# Designing a nanobody against ArdA

The target is the antirestriction protein ArdA from Bacillota, possibly a single domain of it: MVDDMRVYIANLGKYNEGELVGDWFSFPIDEEDVAERIGLNSYYEEYAVHETDNFPIEIGEYISIEELNEMYDMICELPDYITDALDEFVSYYGSLEEVYEYKDEIY

Starting nanobody, numbered sequentially along its chain: EVQLAESGGGLVEPGGSLRLSCAASGRLSSYHLMGWGRQAPGKQRELVATINSGGSALYVDSVKGRFTISRDNAKNTVYLQMNSLKPEDTAVYYCNAIDFRDPSESEQSWGQGTQVTVSS

The two are predicted to dock like this:
């Protein structure tokens, strides 16, 4: 389940130049790999997450790679019965952080 | 084998509005990104806007605040509402779709285009 999580990250500088330059990345995301594959550097610094696949939670387009990896780490510590229905647990408790906080008390 | 059909282009005065439509058909597996590009005479085709499967959109700076992209997933249709049109918006507008079947590859499909002319 978590092994199938992917995000599409786009180079915003290239986007504003009229080019869709981006690619799909699996978790955990390596920031240096992203920079190499979609051309991020001191000139093209900004990026956006423009699509997700098999990601169980809604995320904002301007979320950082660091924040994405933190979410991934939390999800990886959840038991299978929670991750198999993570959308339902997040809806019930209000956030991934709440689900993660109470993971040992959920039956 | 995705087929894309654009419509809604035409001649409009500066400051006017047009709404473009793009109907997608053919092999309609899950589409992640759809969008619009444009090509002015003598220039290369450039991106205008893209919208993801959940309806979140990105825009190039030159159209922000004037253009709005939206989609109707039930009809497999993408729209581009163009307001406050300027002569520099004159171009053939193309719909595109990205269908990703292999993690190492992305495939884009483009339509035949619809002409938008902004002229006083």
């Amino acid at each position: 389940m978590v092994d199938d999580m992917r995000v599409y990250i786009a180079n915003l500088g290239k986007y504003n130049e009229g080019e869709l330059v981006g690619d799909w990345f699996s978790f955990p995301i390596d920031e240096e790999d992203v920079a190499e594959r979609i051309g991020l550097n001191s000139y093209y610094e900004e990026y956006a997450v423009h699509e997700t696949d098999n990601f169980p939670i809604e995320i904002g387009e301007y979320i950082s790679i660091e924040e994405l990896n933190e979410m991934y780490d939390m999800i990886c510590e959840l038991p299978d019965y929670i991750t198999d229905a993570l959308d339902e647990f997040v809806s019930y408790y209000g956030s991934l952080e709440e689900v993660y906080e109470y993971k040992d008390e959920i039956y | 084998e995705v087929q894309l059909a654009e419509s809604g282009g035409g001649l409009v005065e500066p400051g006017g509005s047009l709404r473009l439509s793009c109907a997608a058909s053919g092999r309609l597996s899950s589409y992640h990104l759809m969008g619009w590009g444009r090509q002015a005479p003598g220039k290369q085709r450039e991106l205008v806007a893209t919208i993801n499967s959940g309806g979140s959109a990105l825009y190039v700076d030159s159209v922000k605040g004037r253009f709005t992209i939206s989609r109707d997933n039930a009809k497999n249709t993408v729209y581009l509402q163009m307001n406050s049109l300027k002569p520099e918006d004159t171009a053939v507008y193309y719909c595109n779709a990205i269908d990703f079947r292999d993690p190492s590859e992305s495939e884009q499909s483009w339509g035949q285009g619809t002409q938008v002319t902004v002229s006083s």

All structures and binding effects here are model predictions, and experiments might show otherwise.

## 1. Leu58Tyr

The binder's Leu58, in CDR2, nestles against target Leu12, Tyr15, His50 and Glu61, and its backbone hydrogen-bonds to Tyr15. How does predicted binding shift, if at all, with Leu58Tyr?

It shifts sharply downward, and the mutant cannot be placed reliably on the target. A rigid phenol ring may fit poorly where the smaller leucine sits. The starting design remains the running best.

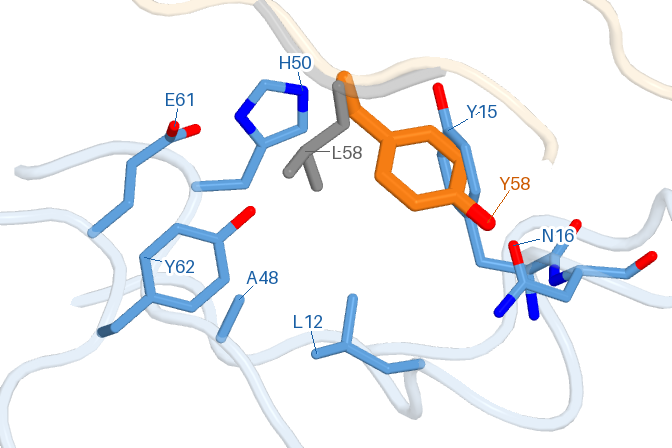
Leu58Tyr overlaid on the earlier pose, with the old side chain gray, the new one orange and target residues, including Leu12, Tyr15 and His50, blue. Each close-up shows one of several predicted models, with close polar atoms joined by dashes; the description keeps to bonds found in a majority of the models.

## 2. Asn52Thr + Ser56Thr

In CDR2, Asn52 rests on target His50 and hydrogen-bonds to its backbone, while Ser56 touches target Glu61. If the budget covers only predicted improvements, does Asn52Thr + Ser56Thr qualify?

It doesn't; predicted binding falls steeply, and no dependable pose emerges. Threonine may be too short to make asparagine's bond, though either replacement could be responsible. Both are dropped.

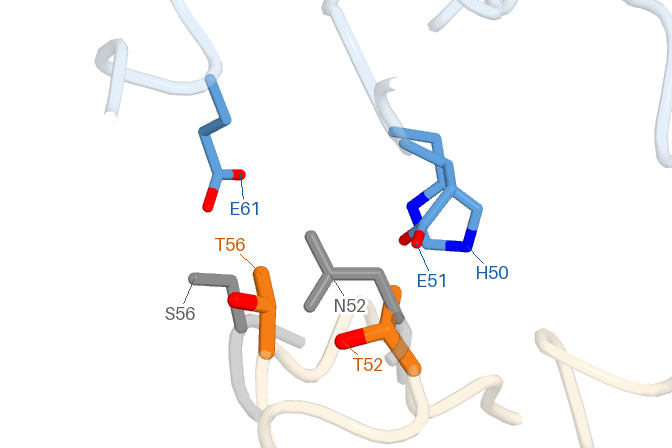
Asn52Thr + Ser56Thr near target His50, Glu51 and Glu61.

## 3. Leu33His

Leu33, in CDR1, lies against target His50. Does Leu33His reduce predicted affinity?

Yes, it reduces it, and the binding geometry becomes uncertain. A polar ring is probably a poor substitute for leucine's nonpolar surface. Leucine stays.

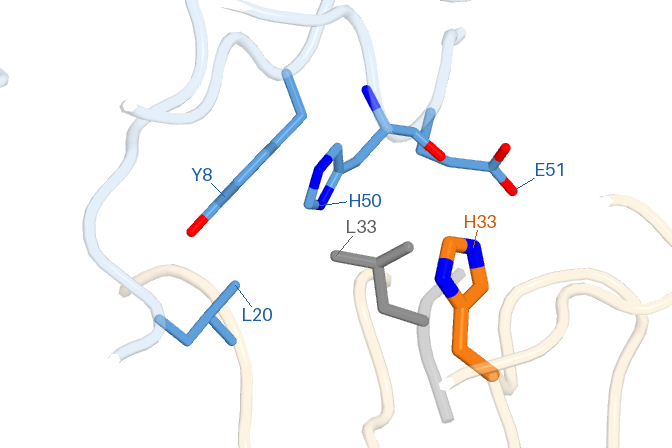
Leu33His with target Tyr8, Leu20, His50 and Glu51.

## 4. Tyr59Met

Tyr59, in CDR2, only grazes target Tyr15 and Asn16. Is predicted binding up, down or flat after Tyr59Met?

Essentially flat. Methionine brushes the same residues, suggesting that this side chain contributes little. The running best keeps tyrosine.

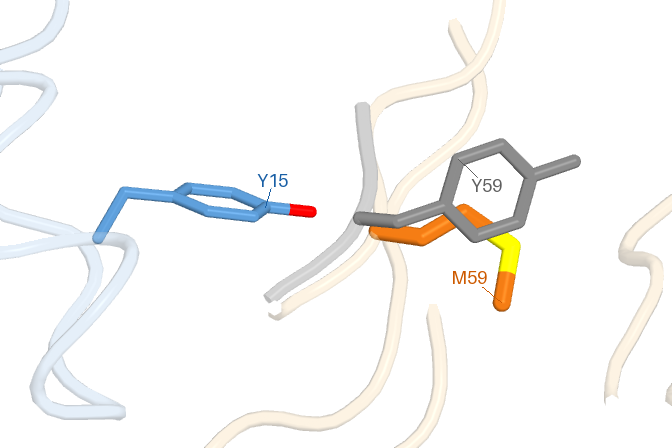
Tyr59Met beside target Tyr15.

## 5. Thr50Ser

The binder's Thr50, in CDR2, touches and hydrogen-bonds to both Tyr15 and His50 of the target. Which way, if any, does Thr50Ser move predicted binding?

It moves downward, leaving the pose in doubt. Serine keeps the hydroxyl but lacks the methyl group, which may fill space and orient that hydroxyl. Threonine is retained.

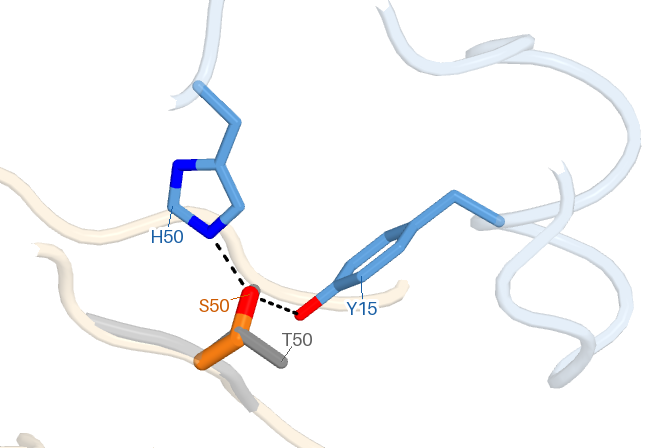
Thr50Ser with target Tyr15 and His50.

## 6. Asn52His + Phe100Tyr

Asn52 bonds to the backbone of target His50, and Phe100, in CDR3, leans on target Trp24. Does Asn52His + Phe100Tyr earn a place on a budget reserved for predicted gains?

It doesn't; modelled binding drops heavily, with no trustworthy placement. Both replacements add bulk and might crowd the interface, but their effects cannot be separated. Neither is kept.

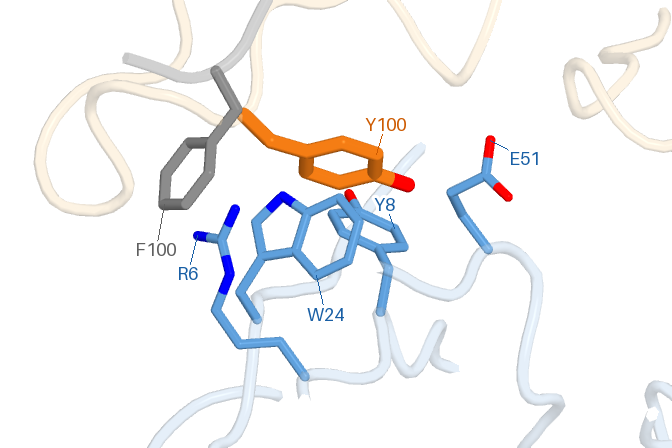
Phe100Tyr overlaid on the earlier pose, near target Arg6, Tyr8, Trp24 and Glu51.

## 7. Leu33Gly

Leu33 covers part of target His50. Does Leu33Gly lower the expected affinity?

Yes, it lowers it greatly, and the complex has no convincing arrangement. Removing the side chain probably leaves a gap and may loosen CDR1. Leu33 remains.

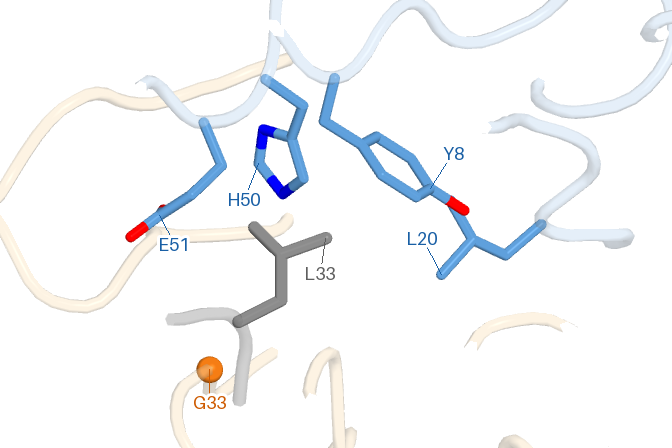
Leu33Gly near target Tyr8, Leu20, His50 and Glu51.

## 8. Thr50Pro

Thr50 bonds to target Tyr15 through both backbone and side chain, and also to target His50. After Thr50Pro, is computed binding up, down or flat?

Far down, with the pose unresolved. Proline has neither a hydroxyl nor a backbone NH, so it likely forfeits hydrogen bonds and may distort the strand. The running best is still the starting design.

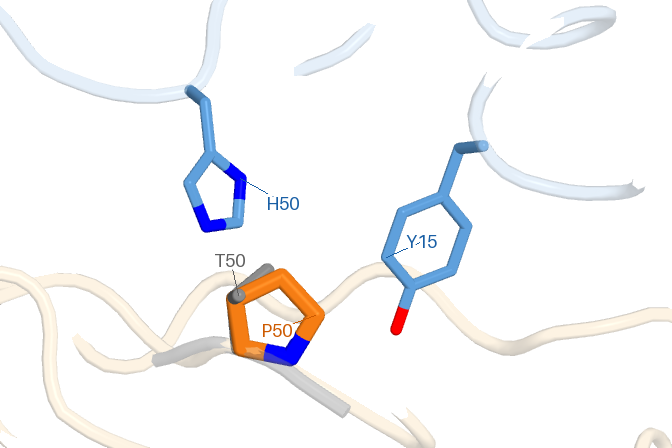
Thr50Pro beside target Tyr15 and His50.

## 9. Ser53Arg

Ser53, in CDR2, hydrogen-bonds to target Glu51 through its backbone and side chain. How does predicted binding respond, if at all, to Ser53Arg?

It shifts upward. Arginine forms a salt bridge with Glu51, and its long, positive side chain plausibly suits this acidic strand better than a small hydroxyl. This mutant becomes the running best.

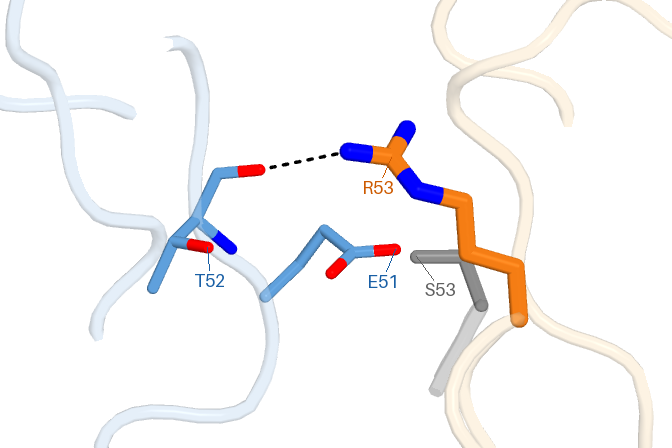
Ser53Arg with target Glu51 and Thr52.

## 10. Leu58Phe

In the running best, Leu58 contacts target Leu12, Tyr15, Ala48, His50 and Tyr62. With funds only for predicted improvements, does Leu58Phe qualify?

It doesn't; predicted binding declines sharply, and the nanobody's position is uncertain. Phenylalanine is nonpolar too, so shape is the likelier difficulty in this design. Leucine stays.

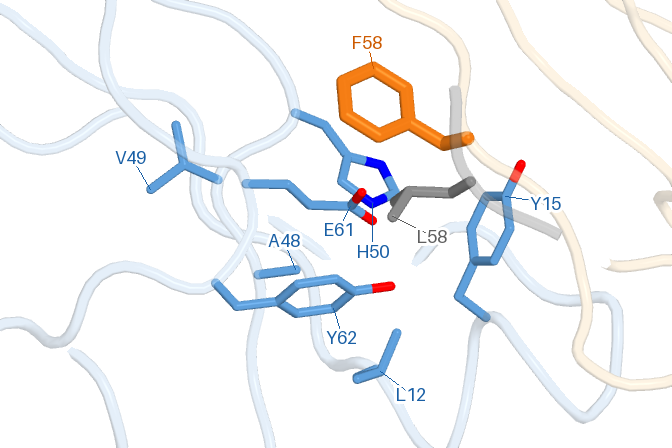
Leu58Phe among target residues including Leu12, Tyr15, Ala48, His50 and Tyr62.

## 11. Leu33Lys + Phe100Tyr

Leu33 meets target His50, while Phe100 now touches target Tyr8 and Trp24. Does Leu33Lys + Phe100Tyr weaken predicted affinity?

Yes, severely, and no reliable complex forms in the model. Both replacements put polar groups into largely nonpolar contacts, which may be costly, but neither can be blamed individually. Both are discarded.

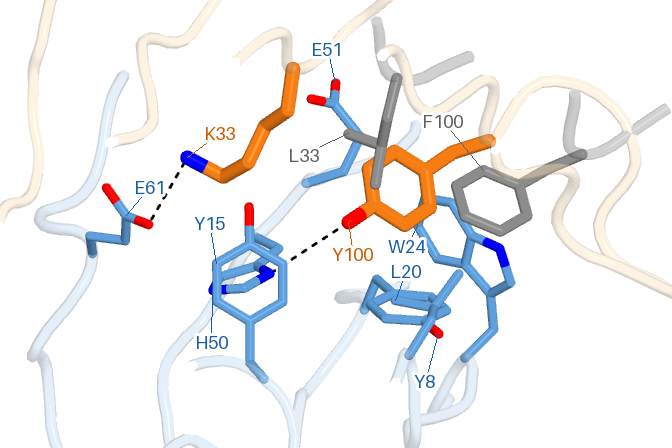
Leu33Lys + Phe100Tyr near target residues including Tyr8, Trp24 and His50.

## 12. Phe100Leu + Ser104Gly

In CDR3, Phe100 sits against target Tyr8 and Trp24, and Ser104 has no lasting target contact. Up, down or flat: where is predicted binding after Phe100Leu + Ser104Gly?

Up, by a large margin. Leu100 keeps both aromatic neighbours, reaches target Glu51 and makes a backbone hydrogen bond to Trp24. Gly104 skims target Asp23. Salt bridges also appear from binder Arg53 to target Asp53 and from binder Asp102 to target Arg6.

A smaller side chain and a more flexible backbone may together let the loop settle closer, though the credit cannot be divided. Both replacements join the running best.

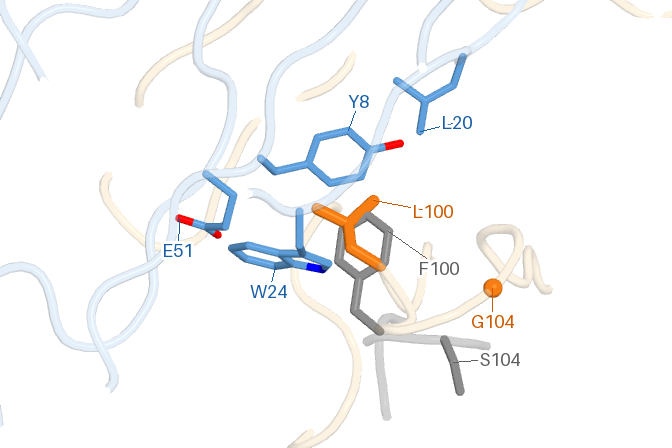
Phe100Leu + Ser104Gly with target Tyr8, Leu20, Trp24 and Glu51.

## 13. Pro103Gly

Pro103, in CDR3, makes no consistent contact with the target. What shift, if any, is predicted for binding with Pro103Gly?

An upward one. Gly103 forms a backbone hydrogen bond to target Asp23. Removing proline's ring frees a backbone NH and relaxes the loop, either of which could allow that bond. The running best takes on Gly103.

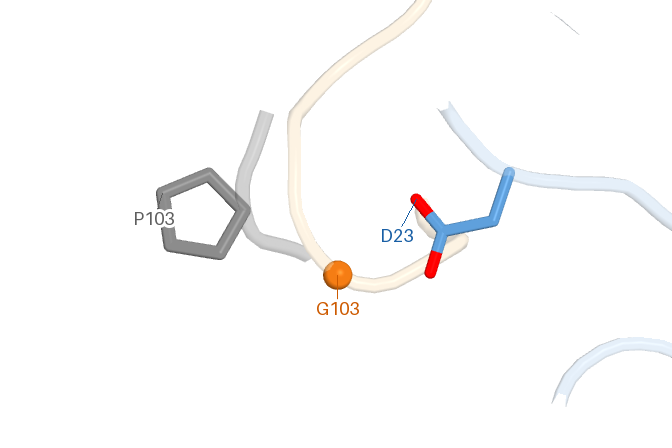
Pro103Gly beside target Asp23.

## 14. Ser106Gln

Ser106, in CDR3, makes only glancing contact with target Leu20. Does Ser106Gln make the cut if only predicted gains are funded?

It doesn't; expected binding is about flat. Glutamine lies against Leu20 and hydrogen-bonds to its backbone, and binder Leu47 picks up target Glu19, but Leu100 loses touch with target Glu51. These changes may offset one another. Serine is kept.

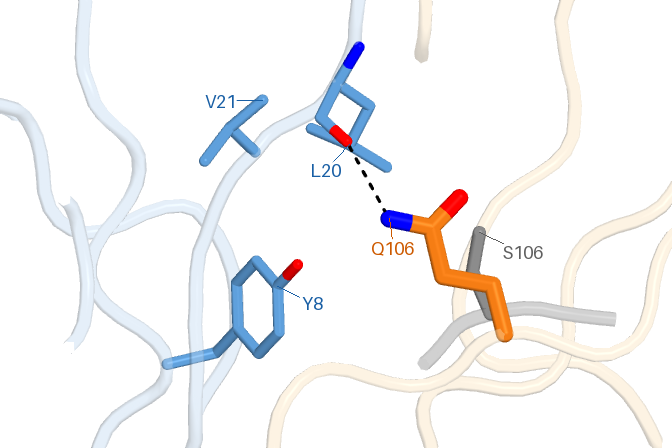
Ser106Gln with target Tyr8, Leu20 and Val21.

## 15. Leu58Phe

The running best now has a remodelled CDR3, with Leu58 still against target Leu12, Tyr15, Ala48, His50 and Tyr62. Does Leu58Phe reduce predicted affinity in this setting?

No, it leaves it roughly as is. Phe58 keeps the backbone bond to target Tyr15 and touches Tyr15, His50 and Glu61, while binder Lys64 gains a hydrogen bond to target Tyr62. However, binder Leu33 and Thr50 both lose their hold on target His50.

The extra CDR3 contacts may let this design absorb a replacement that mutant 10 could not. With no predicted gain, leucine stays.

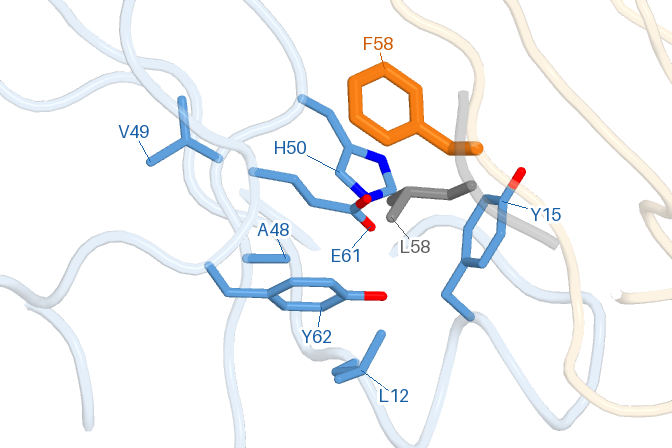
Leu58Phe surrounded by target residues including Tyr15, His50, Glu61 and Tyr62.

## 16. Ser56Arg + Leu58Phe

Ser56 lightly brushes target His50 and Glu61, and Leu58 occupies its site beside target Tyr15. Is modelled binding up, down or flat after Ser56Arg + Leu58Phe?

Flat, more or less. Arg56 forms a salt bridge with target Glu58 and a hydrogen bond to the backbone of target Ile59. Phe58 sits as in mutant 15, and Leu33 and Thr50 again lose target His50.

Since Leu58Phe alone is also neutral here, arginine seems to add little, perhaps because its bridge is exposed to water. Neither replacement is adopted.

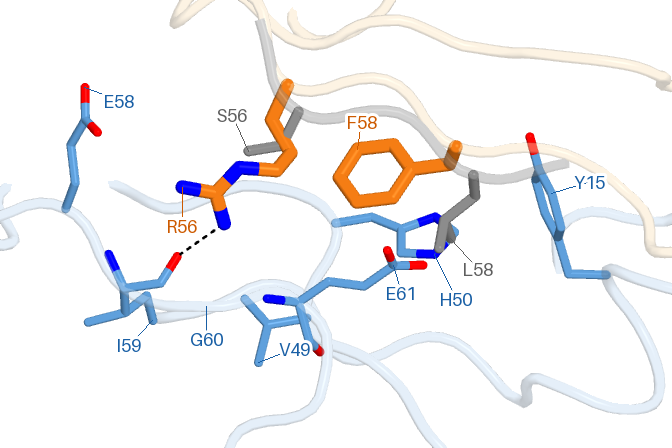
Ser56Arg + Leu58Phe near target residues including Tyr15, His50, Glu58 and Ile59.

## What the predictions favor against ArdA

The overall best is mutant 13, carrying Ser53Arg + Phe100Leu + Pro103Gly + Ser104Gly. Its modelled interface is confident, and its predicted binding is far better than the starting design's.

Final sequence: EVQLAESGGGLVEPGGSLRLSCAASGRLSSYHLMGWGRQAPGKQRELVATINRGGSALYVDSVKGRFTISRDNAKNTVYLQMNSLKPEDTAVYYCNAIDLRDGGESEQSWGQGTQVTVSS

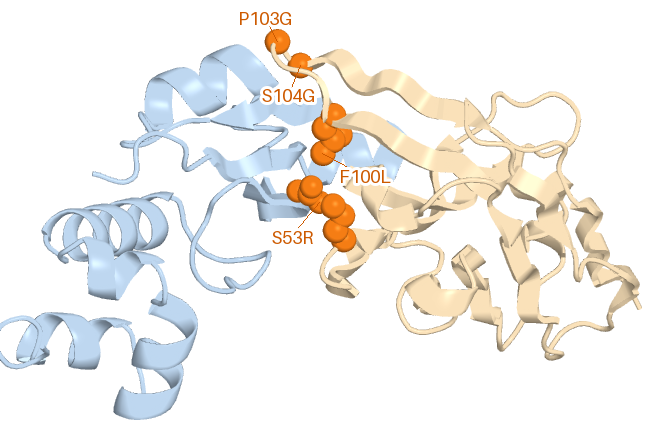
The final complex, with the target pale blue, the binder pale orange and side chains that differ from the start as orange spheres.

Around target Tyr15 and His50, the predictions favor a close fit: binder Leu33 and Leu58 for nonpolar contact, and Thr50 for a hydroxyl backed by a methyl group. Asn52 bonds to the target backbone, although it is never replaced alone. Framework residues Leu47, Val60 and Asp61, all untested, extend the interface across target Tyr15, Asn16, Gly18 and Leu20.

At target Glu51 and Asp53, the predictions favor a long positive side chain, supplied by Arg53. In CDR3 they favor Leu100 against target Tyr8 and Trp24, with glycines at 103 and 104 whose backbones bond to target Asp23. Binder Asp102 pairs with target Arg6.

They argue against histidine or glycine at binder position 33 and serine or proline at 50. Aromatic rings at 58 are neutral at best, and both mutants containing Tyr100 fare badly, though each carries another replacement. Extra polar contacts from positions 56 and 106 bring no predicted gain, so a new bond alone is not enough reason to keep a replacement.